Biochemist: The starting design is a nanobody (VHH) against an acetyltransferase from Chitinophagaceae, with both chains numbered sequentially.

Target: MMIVPAIPADYKEITDVWQASVKATHHFLPADFTAQWRDQVETVFLPMVQLYCAKDEAGNIVGFVGVAEQKIEMLFLDPDSRGKGIGKQLTEFAIQTLQANAVDVNEQNEQAVGFYLKMGFKQVGRSEKDAQGNDYPILHLSL

Starting design: DVQLQASGGGSVQAGGSLRLSCVASQNDRLLLYAGWYRQVPGSQRERVALIMGDSTSYAGSVEGRFTISRDNAKNSIYLQMNNLKPEDSAVYYCRAGPFRDYWGQGTQVTVSS

Predicted complex (target, then binder):
């Protein structure tokens, strides 16, 4: 497994990983949420972050992390690659190499909340709505 | 660090038009996700218009009257406000970025009857 910078040619595959991951982990969202947002993820959100992907030995993207201004904005894993320490490695890379010290996480995504707390993040705030104004509470975590 | 500079506010009679401008201080992709918000004293800021890549959306109260646009060469977004009403009077703020709160300083719009 290697962590490498993403290039624009990777964005479609990265967005496929995002979509699969969200479907597997964010059951509180509407069924068409990922279809609705896919184009914006690929063409707006991915270009706006420092984007790195984890590749397996075959060169497939199995996870990625996006950091903007010292905050983890995106961290997603292929569902079939969970439980292999890839999320921990991507988070450690973001902290050590990309100087990330904060992350926001949906309060309803209890697995992700538990993961970041185990990684040493602590809750420093909470918002009742997400950044787009939707009624999905966000926990603000910081190292 | 990115700064947003909003301008173009002023006083106008009902039925009139104004064009707001917001310039980002750096040439980056920040304005791929950007918008205009407004606030009257004692109320929360409300989103008026949003631009995401090539897509736009508007609050129902301004749809058909207001138009958001982006000029990548000038690193700017605009809000064209037509057929202004007294209830459009507010301080208008531009916001950029989906992940962080980059706000411009407000610009006052006052619409008299």

How does it sit?

Structural biologist: All structures here are computed, so every binding effect is a prediction, not a measurement. In the binder's CDR1, Arg29, Leu32 and Tyr33 rest on target Pro47, Met48 and Phe45, respectively. CDR2's Met52 lies against helical Trp37 and Gln40. In CDR3, Pro98 and Phe99 gather around target Phe45, while Arg100 and Tyr102 reach target Glu69.

Biochemist: What does glycine in place of Arg100 do?

Structural biologist: It is predicted to destabilize the complex. Arginine lies against target Glu69, forming a salt bridge and hydrogen-bonding to its backbone. The variant has no reliable pose, perhaps because glycine removes the charge and loosens CDR3.

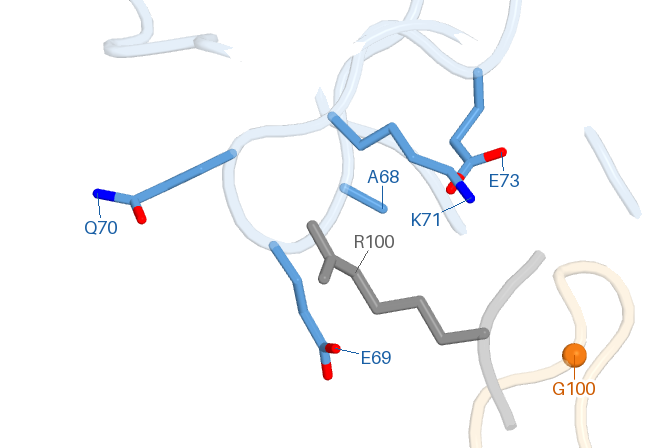
Glycine in place of Arg100 near Glu69, with the old side chain gray, the new residue orange and target residues blue. These views use one predicted model apiece and draw its polar contacts as dashes; the description keeps to bonds found in a majority of the models.

Biochemist: And aspartate in place of Tyr102?

Structural biologist: Destabilization is predicted. Tyrosine hydrogen-bonds to target Glu69, whereas aspartate is shorter and could repel that acid. Where this variant sits is uncertain.

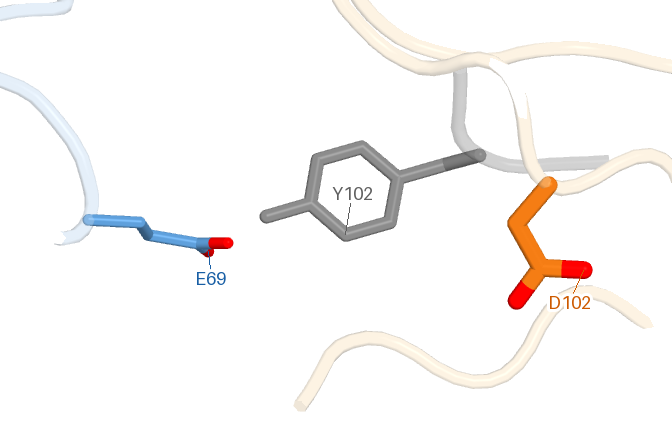
Aspartate in place of Tyr102 near Glu69, laid onto the earlier pose.

Biochemist: Alanine in place of Arg95?

Structural biologist: The predicted complex is destabilized, with no dependable pose. This CDR3 arginine only grazes target Ala131, so its contacts don't explain the result.

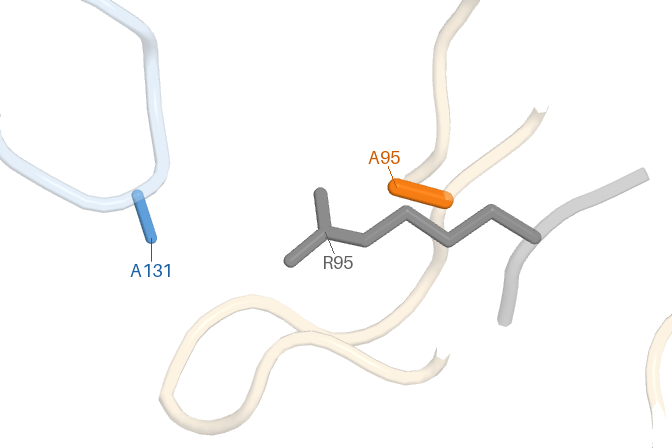
Alanine in place of Arg95, beside Ala131.

Biochemist: What about threonine in place of Ser55 with leucine in place of Phe99?

Structural biologist: The pair is predicted to destabilize the complex. Ser55 in CDR2 just brushes target Gln40, while Phe99 nestles against Phe45, Val49 and Glu73. Leucine may fill that space less well, but the pose is unresolved and neither swap is isolated.

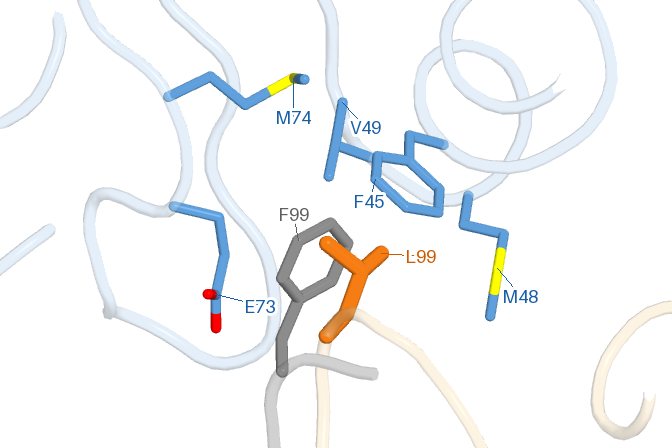
Leucine in place of Phe99, near Phe45, Val49 and Glu73.

Biochemist: Proline in place of Leu32?

Structural biologist: The models predict destabilization. Leucine makes a hydrophobic contact with target Met48; proline has less reach and may distort CDR1. No convincing pose emerges.

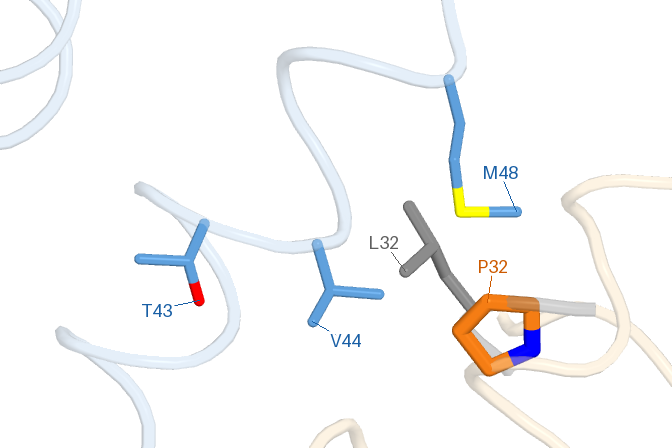
Proline in place of Leu32, near Val44 and Met48.

Biochemist: Suppose we put isoleucine in place of Arg29, leucine in place of Pro98 and tyrosine in place of Arg100?

Structural biologist: Together they are predicted to destabilize the complex. The original residues contact target Pro47, the Phe45 and Met48 patch, and Glu69, respectively. Losing proline's rigidity or the salt bridge could matter, but the variant cannot be placed reliably. The starting sequence remains the working design.

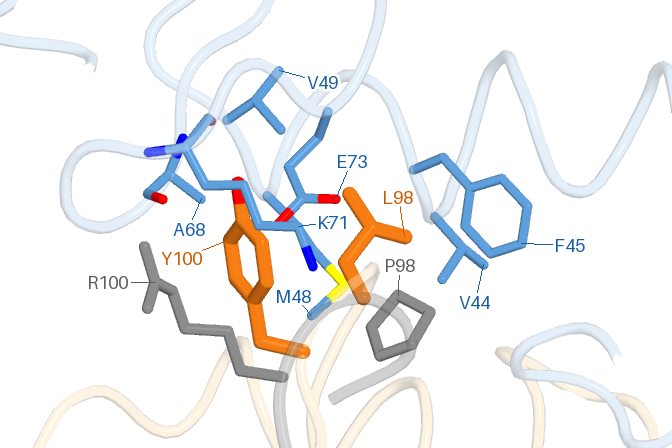
Tyrosine in place of Arg100 and leucine in place of Pro98, near Phe45, Met48 and Glu73, laid onto the earlier pose.

Biochemist: Isoleucine in place of Met52?

Structural biologist: This is predicted to stabilize the complex, and it enters the working design. Isoleucine keeps methionine's contacts with target Trp37 and Gln40 and adds Val44, while binder Phe99 picks up target Met48. A stiffer, branched hydrophobic side chain may fit this helix more snugly.

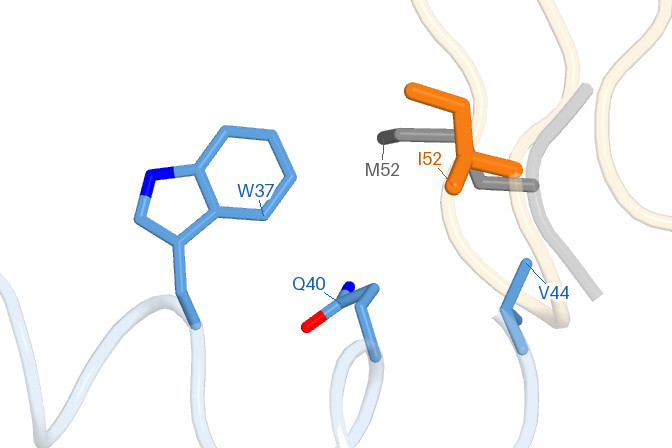
Isoleucine in place of Met52, with Trp37, Gln40 and Val44.

Biochemist: Then leucine in place of Ile52, with histidine in place of Tyr102?

Structural biologist: Strong destabilization is predicted, and the pose becomes doubtful. Leucine branches differently and may fit poorly against target Trp37, Gln40 and Val44. Tyr102 now only skims target Glu69, though its swap could still contribute.

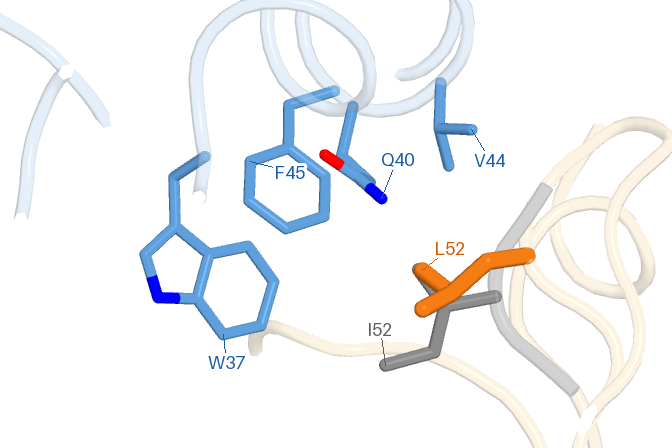
Leucine in place of Ile52, near Trp37, Gln40 and Val44.

Biochemist: Aspartate in place of Ile52 and tryptophan in place of Gly53?

Structural biologist: These are predicted to destabilize the complex greatly. Aspartate brings charge to a largely hydrophobic contact, and tryptophan adds bulk where glycine lightly meets target Val44. Either could explain the lack of a settled pose.

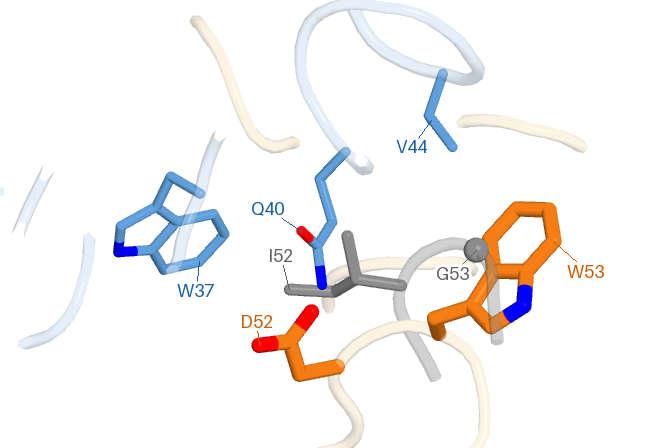
Aspartate in place of Ile52 and tryptophan in place of Gly53, near Trp37, Gln40 and Val44.

Biochemist: How about tyrosine in place of Phe99?

Structural biologist: Stabilization is predicted, so tyrosine joins the working design. The ring keeps its contacts with target Met48, Val49, Ala68 and Glu73, and now also lies against Phe45 and hydrogen-bonds to its backbone. The added hydroxyl appears to supply a polar anchor without sacrificing packing.

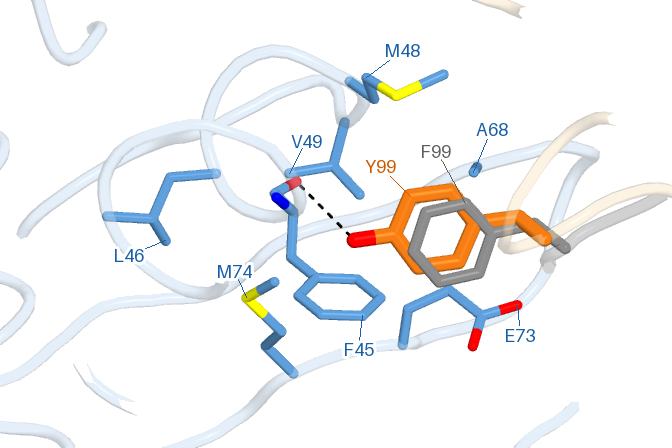
Tyrosine in place of Phe99, among Phe45, Met48, Val49, Ala68 and Glu73.

Biochemist: Aspartate in place of Gly53?

Structural biologist: The predicted complex is sharply destabilized, with no trustworthy pose. Glycine makes only glancing contact with target Val44, but there may be little room for a side chain, or the CDR2 turn may need its flexibility.

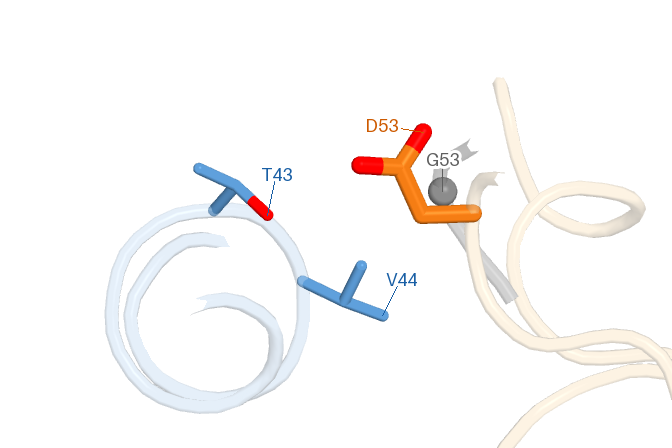
Aspartate in place of Gly53, near Thr43 and Val44.

Biochemist: Tyrosine in place of Arg29, plus methionine in place of Leu30?

Structural biologist: A large destabilization is predicted. Arginine rests on target Pro47, whereas tyrosine rests on Met48. Residue 30 scarcely reaches Met48 either way. Leaving Pro47 may cost something, but these modest shifts hardly explain the size of the effect.

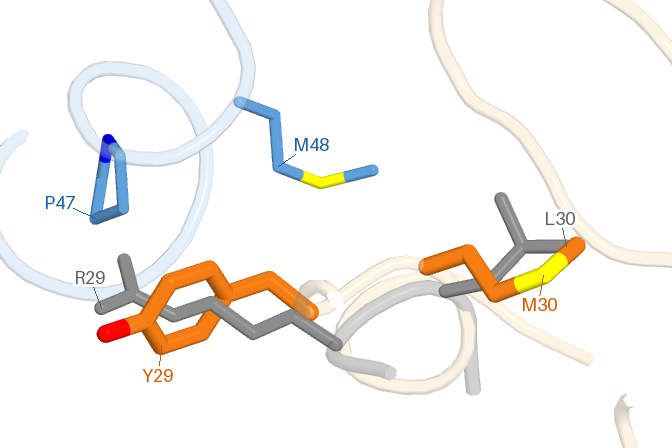
Tyrosine in place of Arg29 and methionine in place of Leu30, beside Pro47 and Met48.

Biochemist: What of leucine in place of Ile52, aspartate in place of Gly53 and phenylalanine in place of Tyr99?

Structural biologist: They are predicted to destabilize the complex severely, leaving its arrangement unclear. Phenylalanine lacks the hydroxyl for target Phe45's backbone, and leucine reshapes the helix contact. However, the aspartate alone already gives a large predicted loss, so this says little about the others.

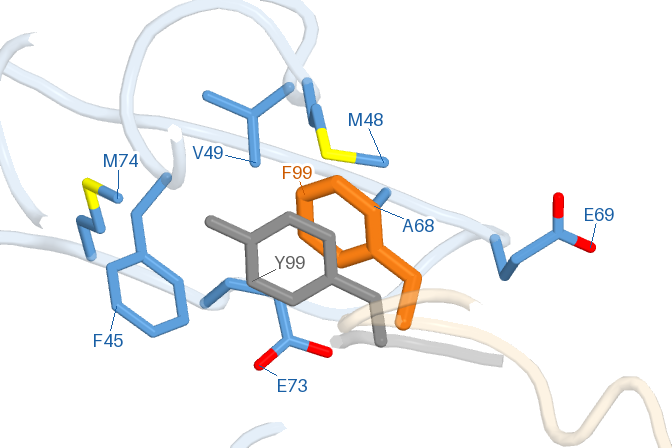
Phenylalanine in place of Tyr99, near Phe45, Met48 and Val49, laid onto the earlier pose.

Biochemist: Tryptophan in place of Tyr99?

Structural biologist: The models predict marked destabilization. Tryptophan touches the same target residues, but hydrogen-bonds to the backbone of Met48 instead of Phe45, and binder Leu32 loses contact with target Val44. The larger ring may nudge the neighboring CDR1 out of position.

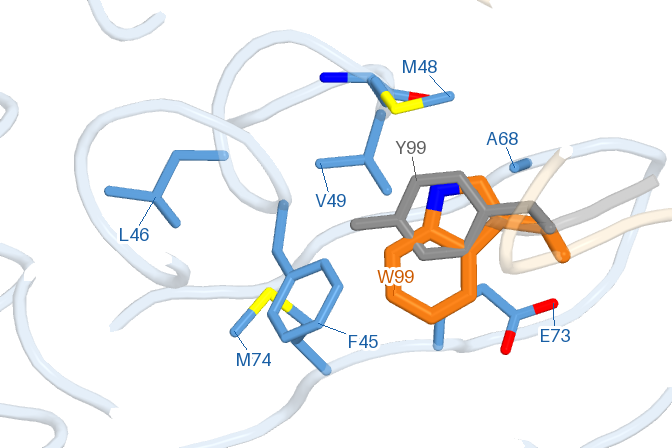
Tryptophan in place of Tyr99, among Phe45, Met48, Val49 and Glu73.

Biochemist: Serine in place of Asp54, isoleucine in place of Ser55 and lysine in place of Arg100?

Structural biologist: The combination is predicted to stabilize the complex and becomes the working design. Asp54 has no lasting contact, whereas serine hydrogen-bonds to target Gln40 through backbone and side chain. Ile55 lies against target Trp37 and Gln40, where Ser55 only brushes Gln40. Lysine, like arginine by this stage, rests on target Glu69, while binder Ile52 loses target Val44. The CDR2 contacts plausibly explain the gain, though no swap is isolated.

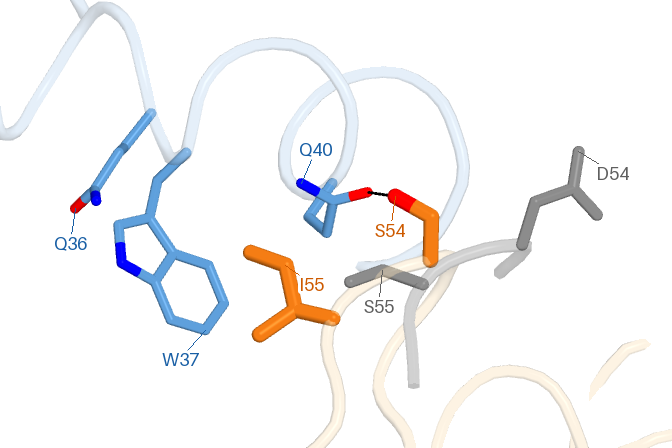
Isoleucine in place of Ser55 and serine in place of Asp54, with Gln36, Trp37 and Gln40.

Biochemist: Valine in place of Arg29 and tyrosine in place of Ile52?

Structural biologist: Heavy destabilization is predicted, without a credible pose. Valine may fall short of target Pro47, and tyrosine may crowd the space isoleucine fills against Trp37, Gln40 and Phe45. Their effects cannot be separated.

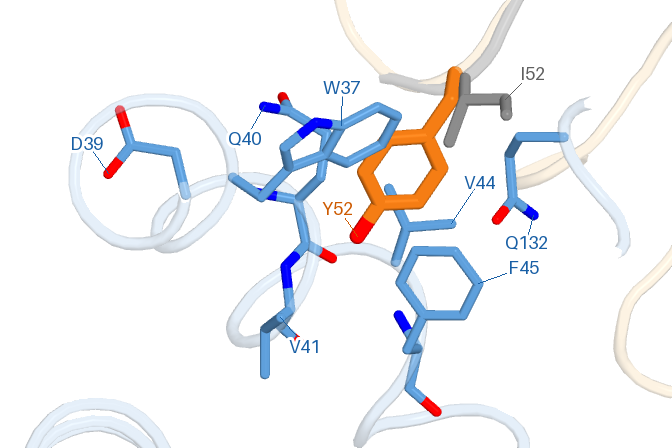
Tyrosine in place of Ile52, near Trp37, Gln40 and Phe45, laid onto the earlier pose.

Biochemist: Isoleucine in place of Thr56, with glutamate in place of Asp101?

Structural biologist: These are predicted to stabilize the complex, and both are kept. Neither position, in CDR2 and CDR3 respectively, touches the target consistently before or after. Binder Tyr99 regains packing against target Phe45, so the effect may be indirect, but the contacts offer no clear cause.

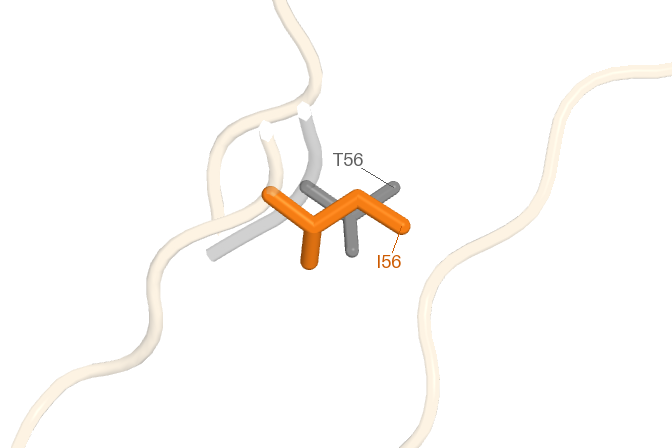
Isoleucine in place of Thr56, with no target residue close enough to draw.

Biochemist: Which design comes out best overall?

Structural biologist: That last variant, carrying Ile52, Ser54, Ile55, Ile56, Tyr99, Lys100 and Glu101. Its predicted complex is much more stable than the starting one, with a confidently modeled interface.

Final design: DVQLQASGGGSVQAGGSLRLSCVASQNDRLLLYAGWYRQVPGSQRERVALIIGSIISYAGSVEGRFTISRDNAKNSIYLQMNNLKPEDSAVYYCRAGPYKEYWGQGTQVTVSS

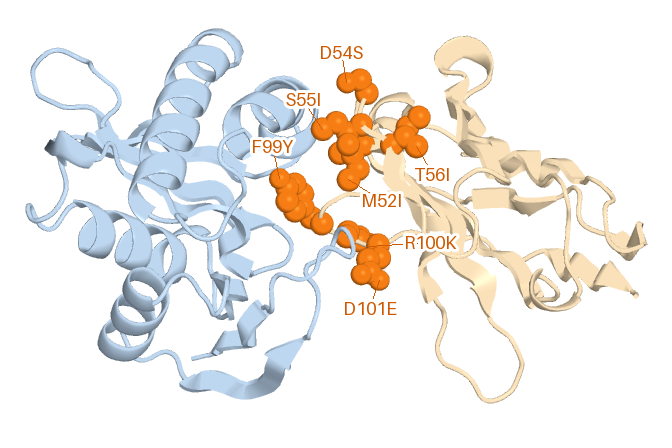
The whole final complex, with the target pale blue, the binder pale orange and side chains that differ from the start as orange spheres.

Biochemist: So what does this target want from a binder?

Structural biologist: The predictions favor tyrosine at binder position 99, filling the site around target Phe45, Met48 and Val49 and hydrogen-bonding to Phe45's backbone, with Pro98 alongside. Along the target's Trp37 and Gln40 helix, they favor branched hydrophobic isoleucine at 52, glycine at 53 and, as part of a combined change, small polar serine at 54 and isoleucine at 55.

Around the edges, the favored design keeps binder Arg29 on target Pro47 and Met48, Leu32 on Val44, Tyr33 on Phe45 and Gln132, and a long positive side chain at 100 beside Glu69.

In the binder, the predictions argue against tryptophan at 99, aspartate at 53 or 102, proline at 32, glycine at 100 and alanine at 95. Leucine, aspartate and tyrosine at 52 also look unfavorable, though each appears only alongside other swaps.